# Designing a minibinder against shikimate kinase

How does a small helical protein hold on to a surface covered in charge? This site on shikimate kinase from Acidobacteriota set a cluster of arginines and lysines beside a stretch of aspartates and glutamates. Charged groups are already well served by water, so a binder must offer suitably placed partners to repay the cost of covering them.

The target sequence was: MRVFLVGFMAAGKSRIGRRLARSLGWTFLDLDTEIAEHEGQPVADLIVERGESYFRERETAALERCAAIDQAVIATGGGVFALERNRRLIAELGTSVWLDPPWEALCRRAQQSHKRRPLFESPDQARALYESRLESYRQAELRIRTRGTERKRDVAAEIVRRLGLVEETPS

The starting design, a 72-residue minibinder, was: GAAEDLARVEELVAEAEGVIAEFEAAGKPKLARVLESIVYKHVPDEPLTEEDYLPVIDQLRIEIARFRARLQ

The two are predicted to dock like this:
């Protein structure tokens, strides 16, 4: 069983994903981290040096490598599920779960981080990208709507219930 | 408790910083930057108030061990 977390940047895929994997006793994998480790350099550097098209091919290759890992929660970058070939791969490999907080929560999280997020410095462009991806995200097998203020363990517990999964060693 | 978990995170970050320095000394600065970016991605910007650090501790331990193995 593999669970792929999809959704826009700042949706909480890594934080919720780490919590979900721990509660299941599963492996957590961040796809961008896997790509960086595989390529031997950070994703940002890879994009600068090799271009976005090359990076998108590495995302697809990284999804293919997930076939070798079972019982995993995979957090994907915001553009992964936007590509039809990646949606097909994810459907063959496991279950897609869309983390869907409202736009305002995405903006708030992006502003609260001291990490630079150049896209959010142009709100109109960020909103347009978000809206352009919604039809792709809607194709996920499960949609988890949030207010964006929930505890990550509560969101993870809802995913467990909605997918009919079993937690490892209840608290 | 939470104070002990945060202290554990801080110890793991310090351990990761040591491994980063080893990669730099080995002439592998790109891998040093990969590990640095991983630490940055897992460690929250602000202290957690309503969640524990156990998932963060899990991932830091895994990644540090993985990168140590790459030093041979």
């Amino acid at each position: 069983m593999r669970v792929f977390l999809v959704g826009f940047m700042a949706a909480g895929k890594s934080r919720i994903g780490r919590r979900l994997a721990r509660s299941l006793g599963w492996t957590f994998l961040d796809l961008d981290t896997e790509i960086a480790e595989h390529e031997g350099q950070p994703v940002a550097d890879l994009i600068v040096e090799r271009g976005e098209s090359y990076f998108r091919e590495r995302e697809t290759a990284a999804l293919e490598r997930c076939a070798a890992i079972d019982q995993a929660v995979i957090a994907t970058g915001g553009g992964v599920f936007a590509l039809e070939r990646n949606r097909r791969l994810i459907a063959e490999l496991g279950t897609s779960v869309w983390l869907d907080p409202p736009w305002e929560a995405l903006c708030r999280r992006a502003q609260q981080s001291h990490k630079r997020r150049p896209l959010f410095e142009s709100p109109d462009q960020a909103r347009a990208l978000y809206e352009s991806r919604l039809e792709s995200y809607r194709q996920a097998e499960l949609r988890i709507r949030t207010r964006g203020t929930e505890r990550k363990r509560d969101v993870a517990a809802e995913i467990v219930r909605r997918l009919g999964l079993v937690e490892e060693t209840p608290s | 408790g939470a104070a002990e978990d945060l202290a554990r995170v801080e110890e793991l970050v310090a351990e990761a910083e040591g491994v980063i320095a080893e990669f730099e000394a080995a002439g592998k600065p790109k891998l040093a930057r990969v590990l640095e970016s991983i630490v940055y991605k897992h460690v929250p910007d602000e202290p957690l108030t309503e969640e524990d650090y156990l998932p963060v501790i899990d991932q830091l331990r895994i990644e540090i061990a993985r990168f140590r193995a790459r030093l041979q």

All structures and binding effects described here came from computation, and none was measured. In each round, a script made one or more swaps in the best design so far. Swaps always refer to the binder.

Round 1. Lys41Arg, Leu54Phe and Gln59Lys together sent computed binding sharply down. Binder Lys41 had formed salt bridges with target Asp30 and Asp32, while Leu54 had rested against target Arg22, and Gln59 against target Arg18 and Phe28. The variant could not be placed reliably, leaving no new contacts to inspect. A lysine beside the target's Arg18 may have been repelled, but the three effects could not be separated.

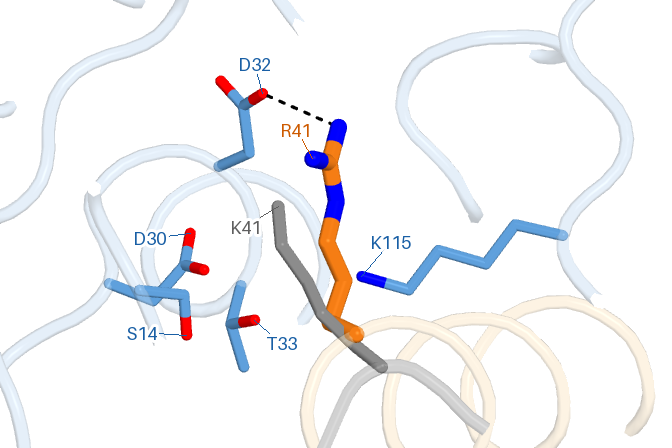
The Lys41Arg swap near target Asp30, Asp32 and Thr33, with the old side chain in gray, the new one in orange and target residues in blue. Only one of the repeated predictions is pictured each time, with dashes for its possible hydrogen bonds; the text counts only contacts that most of the models share.

Round 2. Glu51Trp, Leu54Tyr and Pro55Gln were strongly disfavored by the calculation. All three lay in the binder's third helix, where Glu51 had paired with target Arg15 and Pro55 had nestled among target Arg18, Arg19 and Arg22. No dependable complex emerged. Removing a negative charge while adding bulk plausibly spoiled the fit to this basic surface.

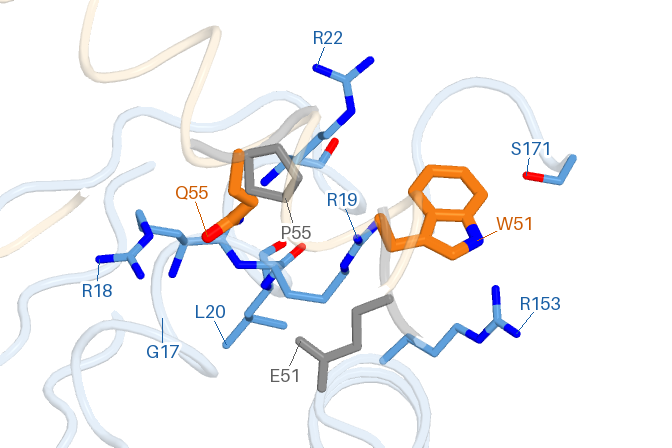
Glu51Trp and Pro55Gln, laid onto the earlier design's pose, near target Arg18, Arg19, Arg22 and Arg153.

Round 3. Asp52Lys, made alone, was predicted to be very harmful. The binder's aspartate had formed a salt bridge with target Arg19, and the lysine variant found no convincing position on the target. The likely cause was the charge reversal, which replaced an attraction with a repulsion among several arginines.

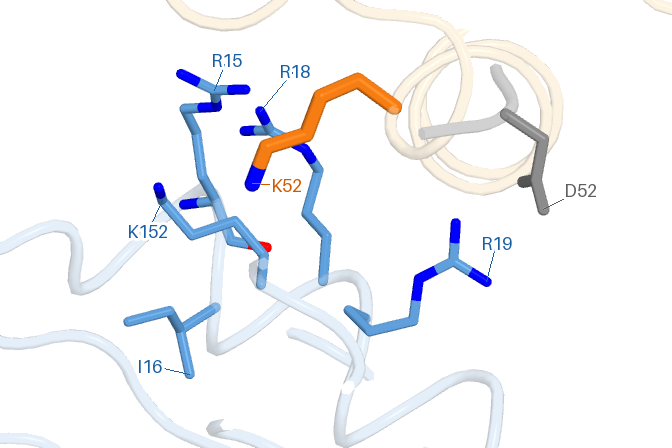
Asp52Lys, laid onto the earlier design's pose, near target Arg15, Arg19 and Lys152.

Round 4. With Tyr40Trp and Asp52Leu, computed binding fell steeply. Tyr40, in the binder's second helix, had lain against target Lys115, but the new complex was too uncertain to show what tryptophan did there. Leucine could not replace the salt bridge from binder Asp52, a loss shared with round 3, although either swap could have contributed.

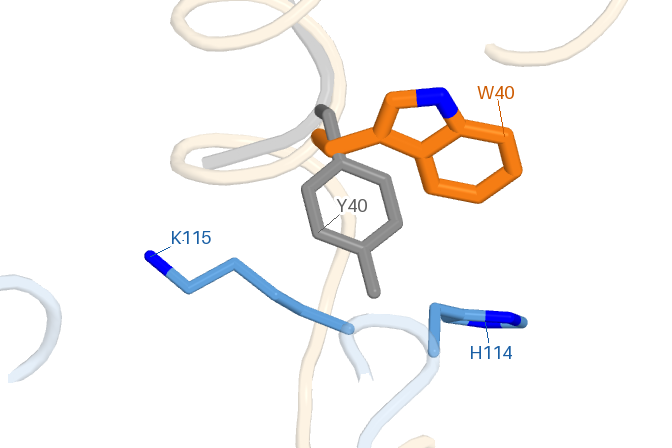
Tyr40Trp beside target His114 and Lys115.

Round 5. Glu36Gln and Arg61Glu were favored by the calculation, and both were carried forward. Neither position touched the target steadily, before or after. Elsewhere, binder Glu51 gained packing against target Arg151, a salt bridge to Lys152 and a hydrogen bond to the Arg153 backbone. Losses included the bridge from binder Asp52 to target Arg19. The effect seemed indirect, perhaps reflecting a more negative net charge, and local contacts did not explain it.

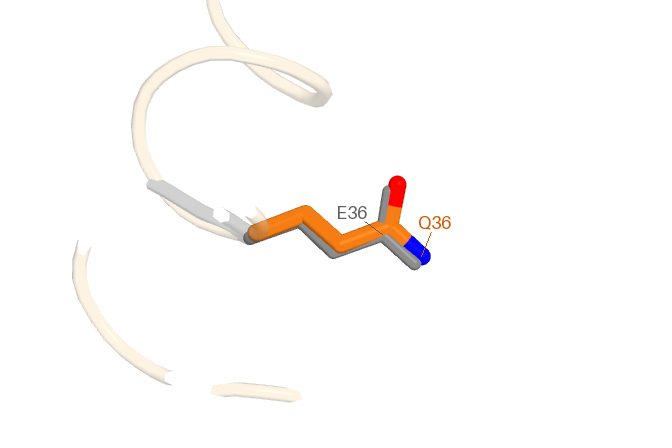
Glu36Gln, with no target residue close enough to be drawn.

Round 6. Leu48Lys, Leu54Ala and Asp58Glu were expected to hurt badly. The binder's loop residue Leu48 had only grazed target Arg15, while its Leu54 and Asp58 had held target Arg22 through packing and a salt bridge, respectively. No trustworthy arrangement was found for the variant. Possible causes included a new positive charge near one arginine and a poorer fit around the other.

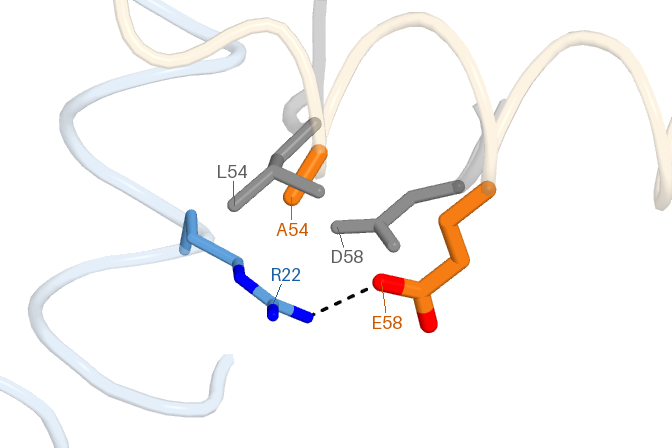
Leu54Ala and Asp58Glu beside target Arg22.

Round 7. The single swap Glu51Ser drove computed binding far down. Binder Glu51 had made salt bridges with target Lys152 and Arg153 and hydrogen bonds to both their backbones. With serine, the binder's placement became uncertain. A short, neutral side chain presumably could neither reach this segment nor balance its charge.

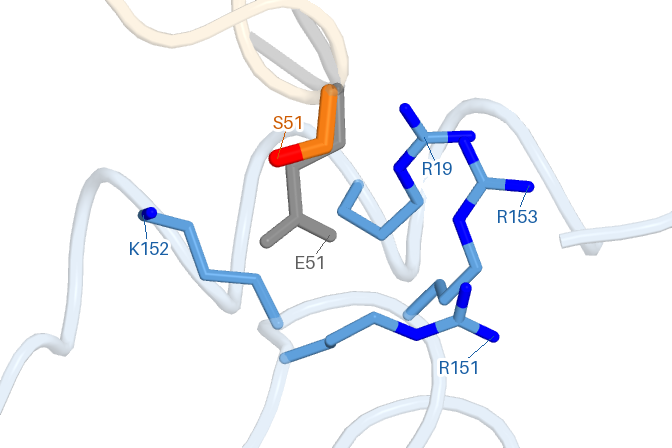
Glu51Ser, laid onto the earlier design's pose, near target Arg19, Arg151, Lys152 and Arg153.

Round 8. Lys41Asn with Asp52Glu was heavily disfavored. Binder Lys41 had paired with target Asp30, and binder Asp52 by now with target Arg15 and Lys152. The variant gave no reliable complex. Asparagine removed a charge, whereas glutamate kept one but moved it outward by a carbon. Either could have mattered, since salt bridges depend on distance as well as sign.

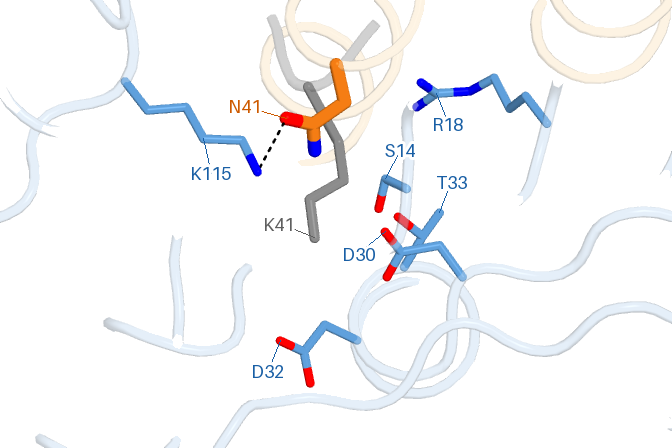
Lys41Asn near target Ser14, Asp30 and Asp32.

Round 9. Pro44Tyr raised computed binding and joined the best design so far. At the end of the binder's second helix, the proline had brushed target Arg15, whereas the tyrosine lightly touched target His114. The backbones of binder His42 and Val43 gained hydrogen bonds to target Arg15. Because proline restricts backbone geometry, its removal may have mattered more than the added ring.

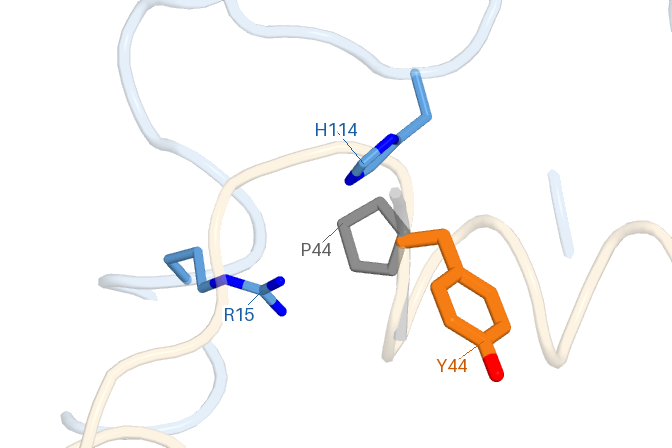
Pro44Tyr near target Arg15 and His114.

Round 10. Asp52Ser and Arg70Lys were predicted to be harmful. Serine gave up the salt bridges to target Arg15 and Lys152, keeping only a glancing contact with the arginine, and binder position 70 lost its faint touch on target Glu37. Binder Glu46 picked up a bridge to target Arg15, which apparently did not compensate.

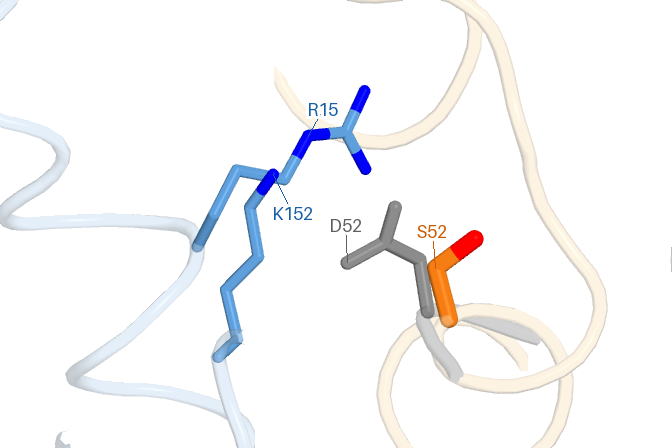
Asp52Ser near target Arg15 and Lys152.

Round 11. Asp45Asn, Glu46Ala and Asp52Ser brought a large drop in computed binding. Binder Asn45 hydrogen-bonded to target Ser113 but lacked the aspartate's bridge to target Arg117. Binder Ala46 still leaned on target Arg15, while Ser52 had no lasting contact. Taking three carboxylates away from such a basic region probably cost more than new contacts elsewhere returned.

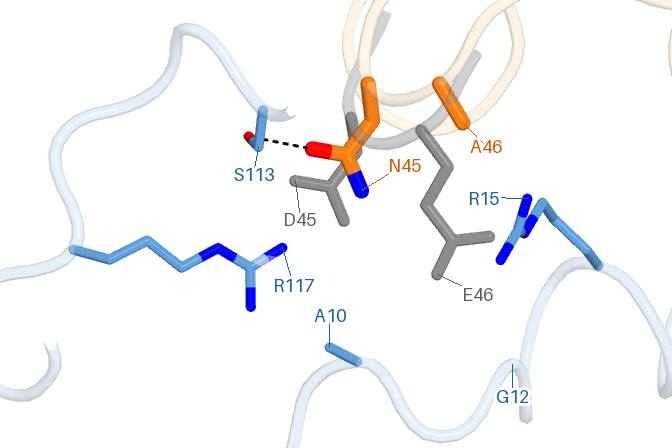
Asp45Asn and Glu46Ala near target Arg15, Ser113 and Arg117.

Round 12. Tyr40Glu and Leu54Pro were predicted to be roughly harmless, and were not kept. Glutamate lost the tyrosine's packing and hydrogen bond with target Lys115, while proline sat against target Arg22 as leucine had. The tyrosine's contacts therefore looked dispensable, although gains elsewhere, including a bridge from binder Lys30 to target Glu49, may have hidden a cost.

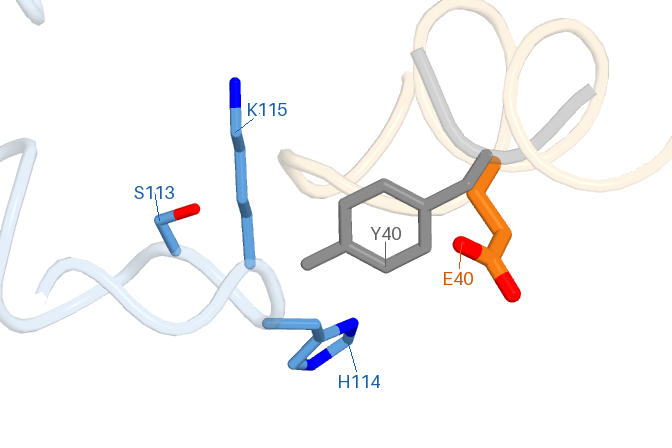
Tyr40Glu near target Ser113, His114 and Lys115.

Round 13. Ser37Asn, His42Trp and Glu63Lys were expected to help, and all three were carried forward. Binder Glu63 had sat close to the like charge of target Glu37, whereas lysine formed salt bridges with target Glu34 and Glu37. Binder Trp42 lay against target Arg18, replacing histidine's hydrogen bond, and Asn37 made lighter contact with target Pro42 than serine had. Turning repulsion into attraction was an appealing explanation, but an indole ring also suits arginine, and no swap was tested alone.

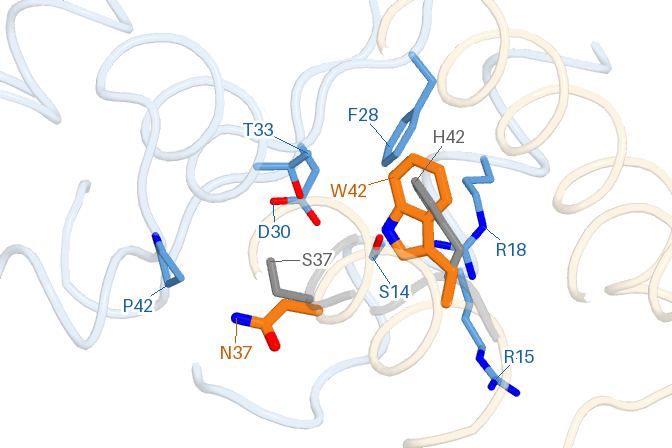
His42Trp and Ser37Asn near target Arg15, Arg18, Phe28 and Pro42.

Round 14. Lys41Gln and Asp45Ser lowered computed binding greatly. The binder shifted on the target, and its Gln41 made hydrogen bonds to target Ser14 and Asp30 in place of the salt bridge to Asp30. Binder Asp45 had gripped the target loop from Ser113 to Lys115, but serine bonded to target Arg18 instead. Neutral hydrogen bonds seemed a poor exchange for the original contacts.

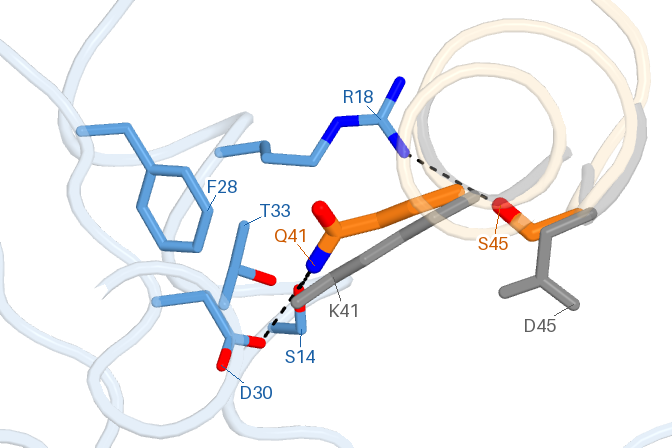
Lys41Gln and Asp45Ser, with the old binder laid onto the new pose, near target Ser14, Arg18 and Asp30.

Round 15. Leu54Tyr, this time alone, was disfavored by the calculation. Both side chains rested against target Arg22, so the contacts did not explain the decline. A large aromatic ring may have fitted poorly here, which would agree with rounds 1 and 2 and with the tolerance of compact proline.

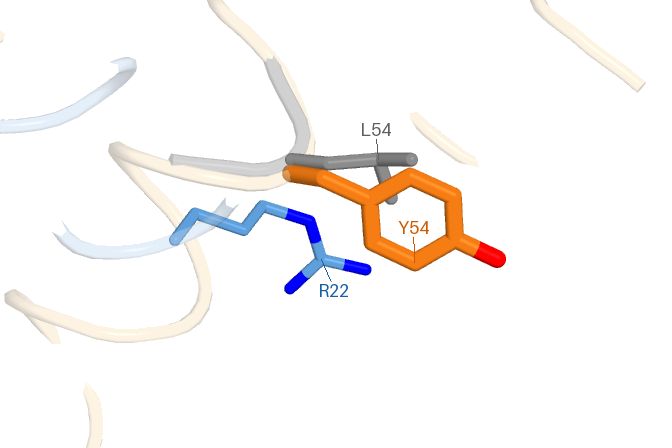
Leu54Tyr beside target Arg22.

Round 16. Leu31Met and Asp52Tyr were predicted to do severe harm. Methionine preserved the leucine's contact with target Gly40. Tyrosine, however, lay against target Arg19 and abandoned the bridges to target Arg15 and Lys152. Suspicion fell mainly on binder position 52, given the earlier results there.

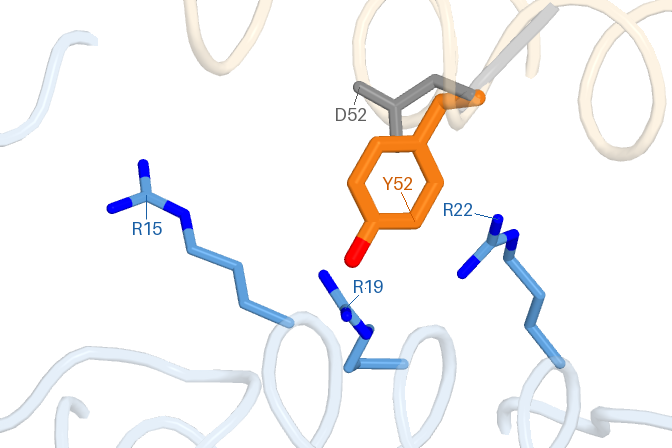
Asp52Tyr, with the old binder laid onto the new pose, near target Arg15, Arg19 and Arg22.

Round 17. Glu46Asp left computed binding about level and was not adopted. This binder loop residue kept its backbone hydrogen bond to target Arg15, while its salt bridge moved from target Arg109 to Arg15. With several arginines nearby, the shorter acid apparently found an equivalent partner.

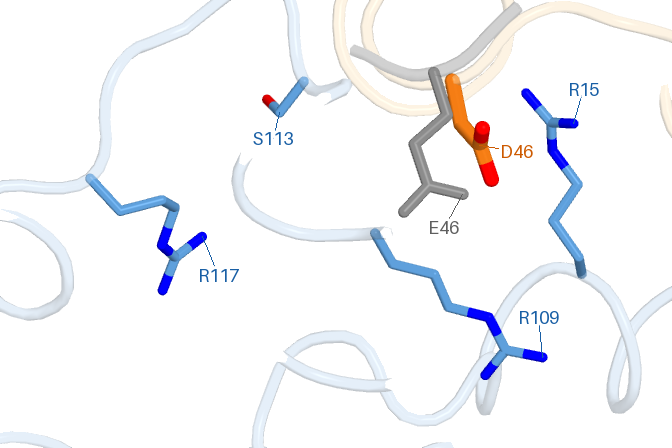
Glu46Asp near target Arg15, Arg109 and Arg117.

Round 18. Leu31Met, Gln59Glu and Arg66Phe were neither favored nor disfavored overall, and were set aside. Binder Glu59 added a salt bridge to target Arg18, while Phe66 traded bridges with target Glu34 and Glu37 for packing against the latter. Methionine again touched target Gly40. A gain on the basic side may have offset a loss on the acidic side.

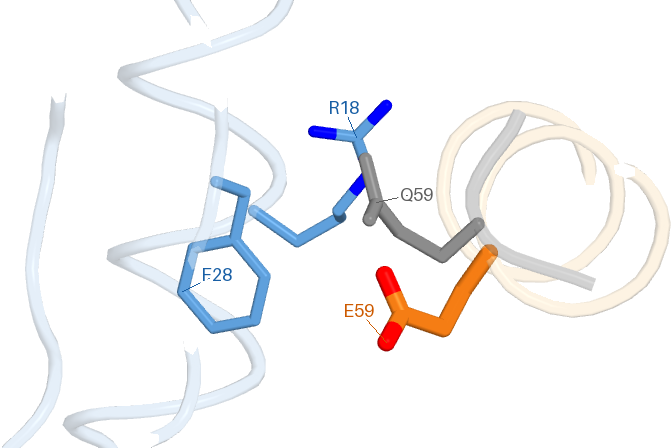
Gln59Glu near target Arg18 and Phe28.

The overall best design came from round 13 and carried Glu36Gln, Ser37Asn, His42Trp, Pro44Tyr, Arg61Glu and Glu63Lys. Its predicted binding was far better than that of the start, and its interface was modelled with confidence.

Its sequence was: GAAEDLARVEELVAEAEGVIAEFEAAGKPKLARVLQNIVYKWVYDEPLTEEDYLPVIDQLEIKIARFRARLQ

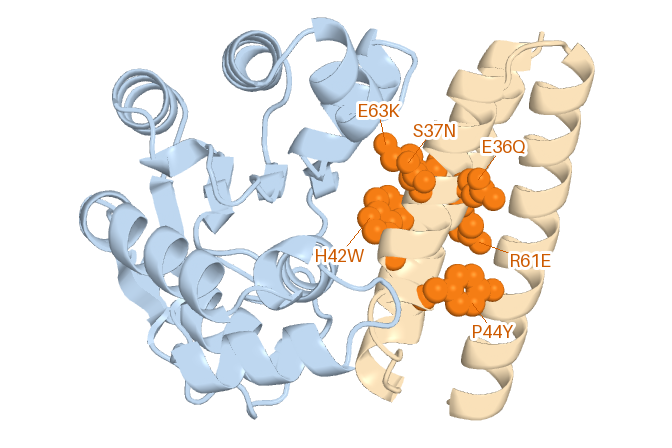
The whole final complex, with the target in pale blue, the binder in pale orange and the side chains that differ from the start as orange spheres.

For this target, the predictions favored a binder whose charges complemented each patch separately. On the basic side, the clearest requirements were binder Glu51, facing target Lys152 and Arg153, and binder Asp52, facing target Arg15 and Lys152. Each was supported by a single-swap round. Binder Asp58 paired with target Arg22, and either acid served at binder position 46. On the acidic side, the favored design placed Lys41 against target Asp30, and Lys63 and Arg66 against target Glu34 and Glu37. Binder Lys41 and Asp45 both looked worth keeping, although they were only ever changed alongside other residues.

Around these charges, the favored design packed Trp42 against target Arg18, Pro55 among the target's arginines and Val34 against target Ala36 and Pro42. The calculation preferred tyrosine to proline at binder position 44, and leucine to tyrosine at 54. The predictions argued against removing or reversing the binder's negative charges at 51 and 52, and, less directly, against setting any charge beside a like charge on the target.